Side-chain changes in a minibinder against a glutaredoxin domain-containing protein

A binder for this site had to meet two kinds of chemistry at close quarters: a small patch of glycine, cysteine, proline and tryptophan, and a polar surround bearing both acidic and basic side chains. Covering nonpolar groups can favor association, whereas burying a charge is costly unless a partner replaces the water it loses. The target was a glutaredoxin domain-containing protein from Verrucomicrobiota, and the binder was a 73-residue miniprotein. All structures and binding effects described here were calculated, and only experiments could confirm them.

Target sequence: MHGLNRKIGDSPTTFIVALLHPFSLTSIVMNTPILYIKSGCPWCTEALSFFSANNVRLETREVRSNKAFMEQMVKHSNQTKTPTFVHGQFVVADFDIGEFKAALNQAPAVKAELGL

Starting binder sequence: RILTIEIEDESGRRETYRISEEDPEAFDRVYQEIIRRYRNRSRDRRFLRRAWRILFEGEEEGGENVTLRYIEQ

The starting design engaged the target mainly through its second helix. Binder W52 lay against target G40, C41, P42 and W43, while binder R45, R46, R49 and R53 paired with acidic target residues among D94, D96 and E99. In the following loop, binder E57 formed salt bridges with target K38 and R64. Each trial altered the running best, at first this starting design, and was compared with it. All changes refer to binder positions.

Trial 1 combined W52->Y in the second helix with V66->I in the third strand, and the variant was a far poorer predicted binder. W52 had covered the target from G40 to W43, whereas V66 had no lasting contact. The variant could not be placed reliably on the target. A tyrosine ring may cover this patch less well than the broader indole, although an effect of isoleucine on the binder's fold could not be excluded. Both changes were dropped.

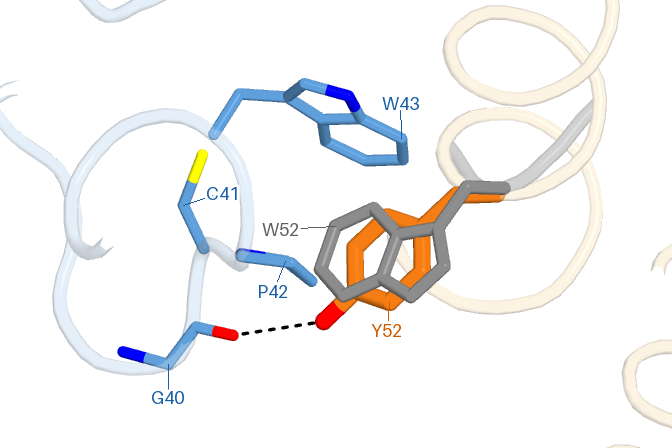
W52->Y beside target G40, C41, P42 and W43, with the old side chain in gray, the new one in orange and target residues in blue. These views use one predicted model apiece and draw its polar contacts as dashes; a bond that most other predictions lack is treated as absent in the text.

Trial 2 made the change I2->T in the first strand, which left the design less likely to bind, by the model. Neither isoleucine nor threonine touched the target consistently, so the contacts did not explain the decline. The starting design remained the running best.

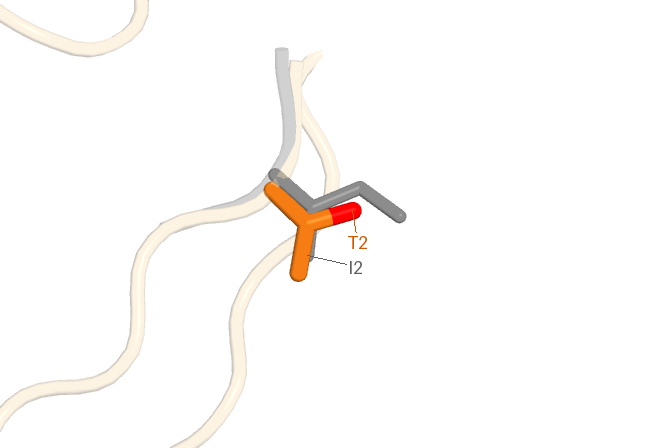
I2->T, with no target residue near enough to be drawn.

In trial 3, R46->T in the second helix gave a better predicted binder. The arginine had rested against target E99 and formed a salt bridge with it, while threonine made no persistent contact. The binder also shifted on the target: its S42 lost a hydrogen bond to target E99, and its R45 left target D96. In exchange, the first helix came into play, with binder P24 against target R64 and binder F27 against target P42 and W43. Giving up exposed polar pairs may have allowed better coverage of the nonpolar patch. R46->T was carried forward.

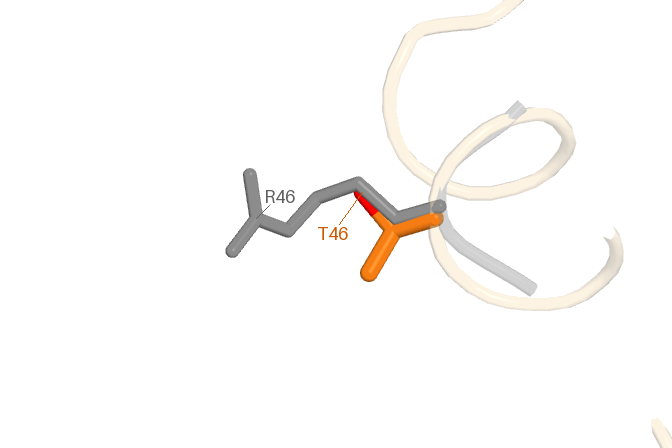
R46->T, with the old binder laid onto the new pose and no target residue close enough to show.

Trial 4 paired R49->N in the second helix with E59->T in the loop beyond it, and by the model the result was much less likely to bind. R49 had lain against target W43, donated a hydrogen bond to the backbone of target D94, and formed salt bridges with target D94, D96 and E99. E59 had paired with target K81. No dependable arrangement of the complex emerged. Short, neutral side chains could not reproduce those charge pairs, but the two effects were not separated, and neither change was kept.

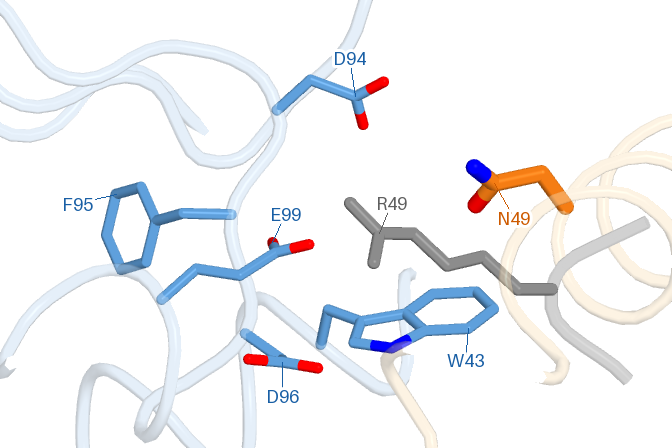
R49->N near target W43, D94, F95, D96 and E99.

Trial 5 introduced R45->H in the second helix and E57->W in the loop, yielding a far poorer predicted binder. In the running best, binder R45 formed a salt bridge with target E46, and binder E57 formed one with target K38 while resting against target K81. The variant's position on the target was uncertain. Histidine is short and mostly neutral, and tryptophan put a bulky ring where an acid had sat among lysines, so either could have been responsible. The pair was discarded.

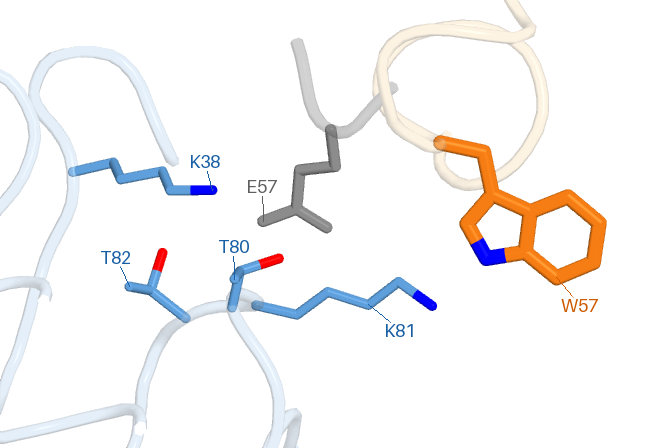
E57->W near target K38, T80, K81 and T82, with the variant laid onto the earlier design's pose.

Trial 6 combined I2->T with D28->E in the first helix, and this design was more likely to bind, by the model. Position 2 again stayed clear of the target. Like the aspartate, E28 lay against target G40 and P42 and hydrogen-bonded to target T45, but a backbone hydrogen bond to G40 disappeared. Binder P24 gained contact with target S39, and binder W52 moved off target P42. The longer glutamate may have let the helix settle differently while still reaching T45. However, D28->E was not tested alone, and the unfavorable I2->T result came from an earlier design, so the gain belonged to the pair. Both changes entered the running best.

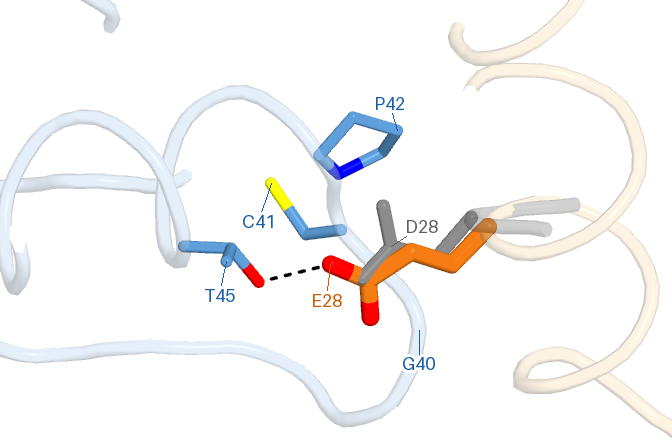
D28->E beside target G40, C41, P42 and T45.

With P24->A in the first helix and E59->S in the loop, trial 7 produced a much poorer predicted binder. The P24 ring had sat against target S39 and R64, and E59 had formed a salt bridge with target K81. The model found no convincing placement for the variant. Alanine offers less surface and less backbone rigidity than proline, and serine carries no charge, but their contributions could not be told apart. The running best was unchanged.

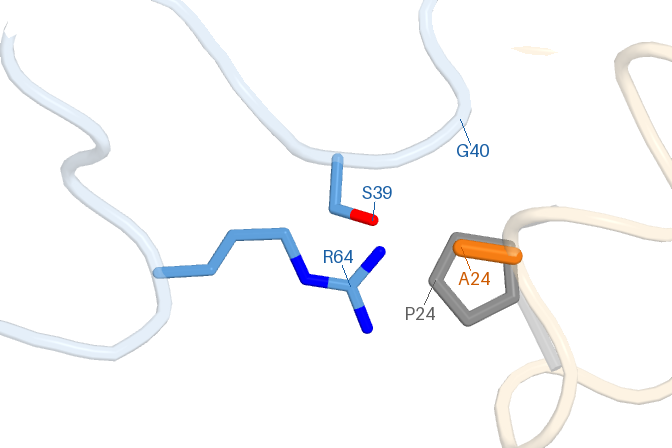
P24->A near target S39, G40 and R64.

Trial 8 tested R49->I alone, and the design became far less likely to bind, by the model. Where arginine had linked target W43 with the acidic D94, D96 and E99, isoleucine left no well-defined complex. This isolated position 49 as important. A branched hydrocarbon can neither balance those carboxylates nor donate a hydrogen bond to the D94 backbone, which probably accounted for the loss. Arginine was retained.

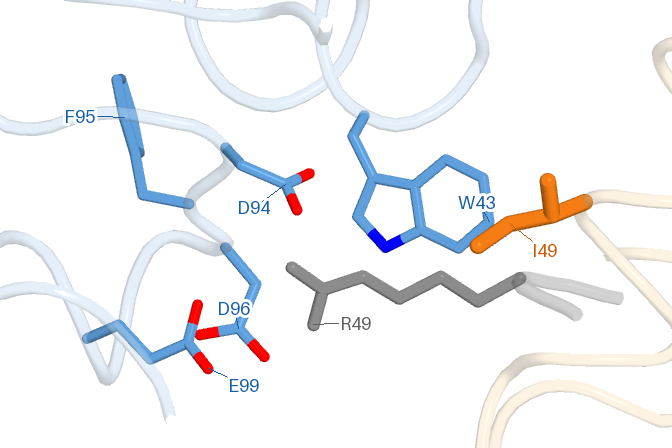
R49->I near target W43, D94, F95, D96 and E99.

In trial 9, R45->K left the design about as likely to bind, by the model. By this stage R45 only grazed target W43 and E46. Lysine formed a salt bridge with E46, while binder E57 lost both a hydrogen bond to the backbone of target T82 and an unfavorable approach to target D94. Either basic residue seemed acceptable at this peripheral position, and the change was not adopted.

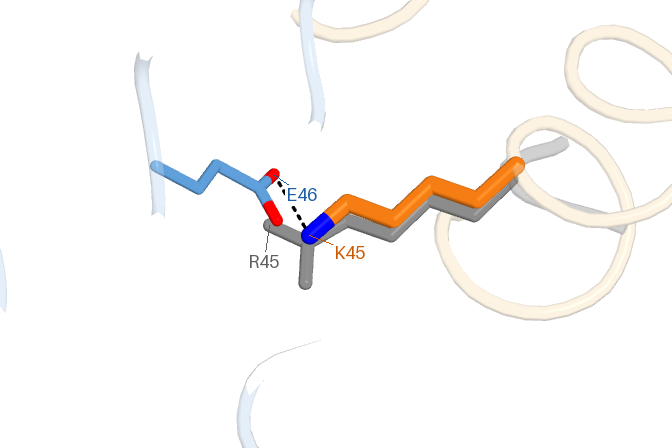
R45->K beside target E46.

Trial 10 made the change D44->L in the second helix and gave a better predicted binder. Neither residue had a sustained contact with the target, so the interface offered no direct explanation. Leucine favors helices more than aspartate does and may have steadied the helix carrying R49 and W52, though this was only an inference. D44->L was carried forward.

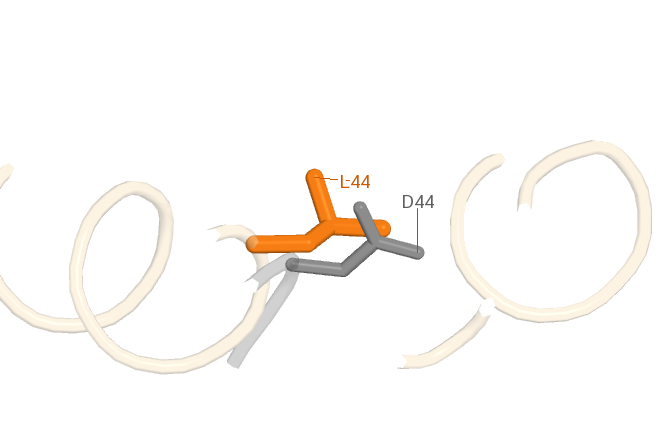
D44->L, with no target residue within drawing distance.

Trial 11, R53->K in the second helix, gave neither a better nor a poorer predicted binder. Lysine preserved the salt bridge with target D94 as well as the like-charge proximity to target K81, and binder F56 came to rest against target R64. A long, positive side chain of either kind appeared sufficient. The running best kept its arginine.

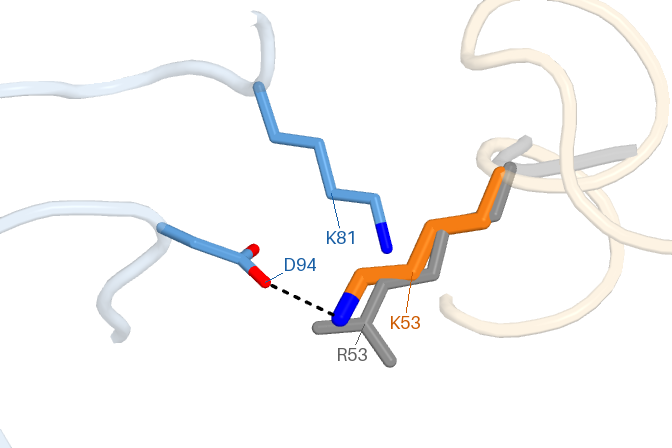
R53->K near target K81 and D94.

Trial 12 introduced Y31->F in the first helix, and the variant was a comparable predicted binder. Both rings lay against target P42 and W43, suggesting that the aromatic surface did the work and the hydroxyl added little. Tyrosine stayed in place.

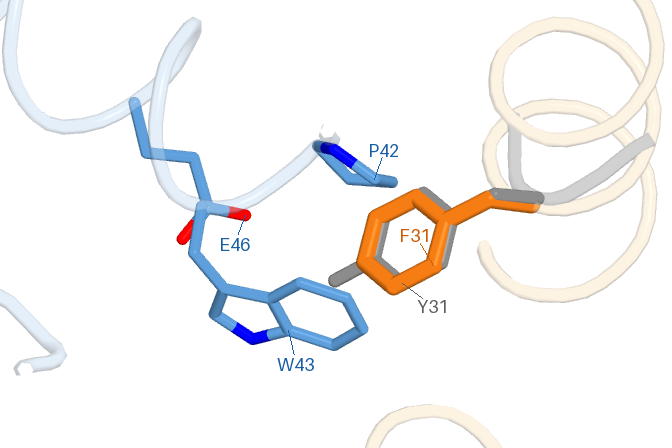
Y31->F near target P42, W43 and E46.

In trial 13, E28->K together with R53->A made the design much less likely to bind, by the model. K28 still touched target T45 but lacked the glutamate's hydrogen bond to it and its contacts with target G40 and P42. A53 no longer reached target D94. Binder R49 and E57 also lost their hydrogen bonds to the target backbone, and new contacts from binder E25 to target G40 and binder W52 to target P42 evidently did not compensate. Both helices had lost interactions, so neither change could be singled out, and both were dropped.

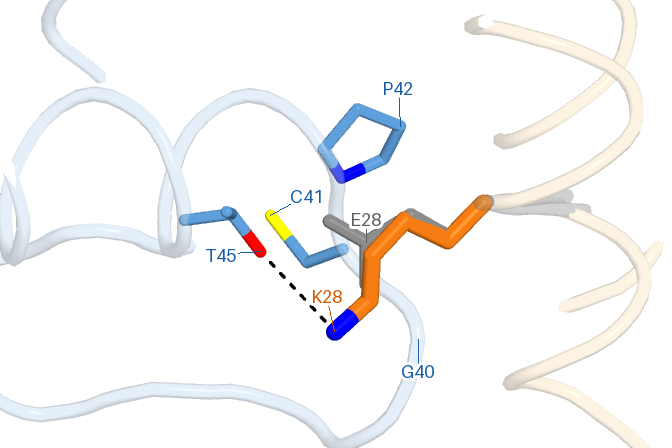
E28->K beside target G40, C41, P42 and T45.

Trial 14 joined E21->D, in the loop before the first helix, with F56->Y in the second helix, and the outcome was a far poorer predicted binder. E21 had only brushed target R64, and the shorter aspartate made no regular contact. F56 had lightly touched target K38 and R64, whereas Y56 lay against R64, and binder W52 regained target P42. These modest differences did not explain so large a decline. Neither change was retained.

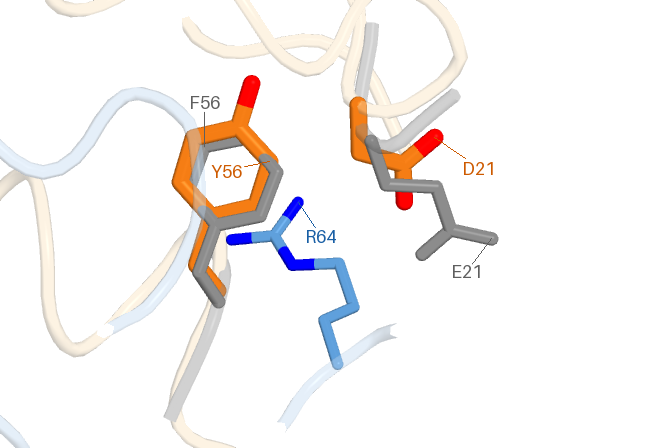
F56->Y and E21->D near target R64.

Trial 15 tested L48->F in the second helix, giving a design less likely to bind, by the model. Leucine had scarcely reached target W43, while phenylalanine lay directly against it. Binder W52 gained target P42, but binder Y31 lost W43, and binder E57 moved away from the target's T82 backbone and D94. The added ring may have competed with Y31 for an already occupied surface. Leucine was kept.

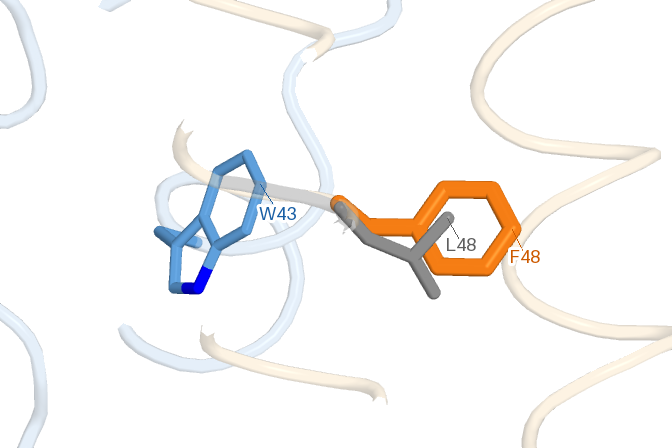
L48->F beside target W43.

Trial 16 combined R49->V with R53->K, and the variant was a much poorer predicted binder. V49 still touched target W43 but made none of the arginine's polar interactions with target D94, D96 and E99. K53 remained near target K81 and now lacked the salt bridge to D94. Binder E57 and E59 lost contacts too, although binder E28 and F56 gained some. Since R53->K alone had been tolerated in the same running best, R49->V was the likely cause: nonpolar contact with W43 apparently could not replace charge pairing. The variant was set aside.

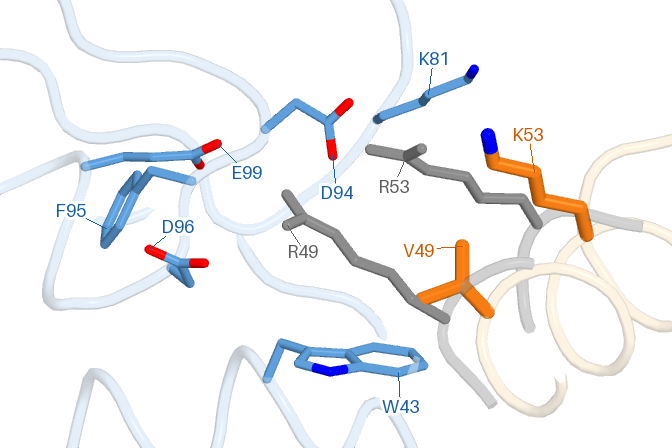
R49->V and R53->K near target W43, K81, D94, F95, D96 and E99.

In trial 17, E59->Q left the design essentially as likely to bind, by the model. Glutamine gave up the glutamate's contact and salt bridge with target K81, while binder F56 settled against target R64. That salt bridge therefore seemed dispensable, which pointed toward R49->N and P24->A as the costlier changes in trials 4 and 7, although threonine and serine need not behave like glutamine. E59->Q was not adopted.

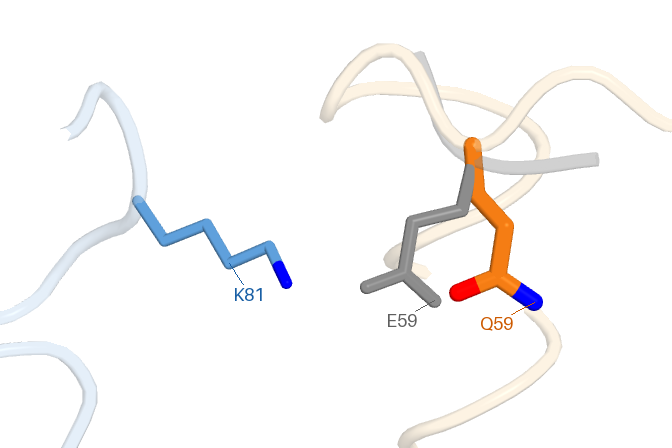
E59->Q near target K81.

The best design overall was that of trial 10, carrying I2->T, D28->E, D44->L and R46->T. It was a far better predicted binder than the starting design, and its interface was modelled with confidence.

Final binder sequence: RTLTIEIEDESGRRETYRISEEDPEAFERVYQEIIRRYRNRSRLRTFLRRAWRILFEGEEEGGENVTLRYIEQ

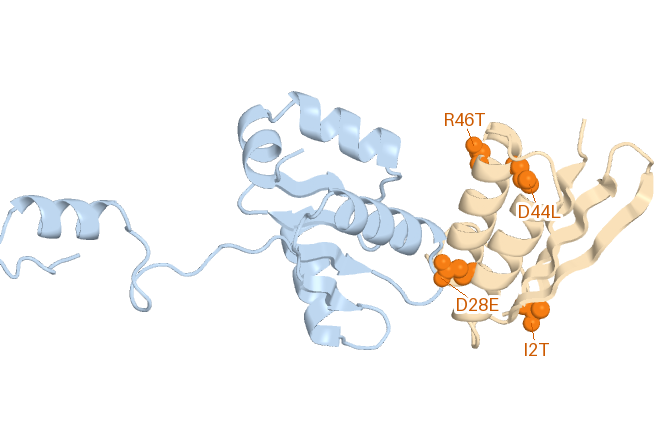
The whole final complex, with the target in pale blue, the binder in pale orange and side chains that differ from the start as orange spheres.

Taken together, the predictions favored a binder that met the target's G40 to W43 patch with both helices and answered its acidic cluster with a long, positive side chain. Binder R49 had the clearest support, touching target W43 while pairing with target D94, D96 and E99. Binder F27, Y31 and W52 supplied aromatic cover for the patch, with phenylalanine serving equally well at position 31. Position 53 accepted arginine or lysine opposite target D94. The best design also placed binder P24 against target R64, E25 near target S39, E28 against target G40, P42 and T45, and E57 beside target K38, though none of these was changed in isolation.

The predictions disfavored short or nonpolar replacements for binder R49 and an extra ring at position 48. Replacing binder P24, W52 or E57, or reversing the charge at 28, also warranted caution, with evidence from paired changes only. Not every salt bridge was worth keeping: the one from binder E59 was expendable, and the predictions preferred threonine to a bridging arginine at 46, as well as leucine to aspartate at the noncontacting position 44.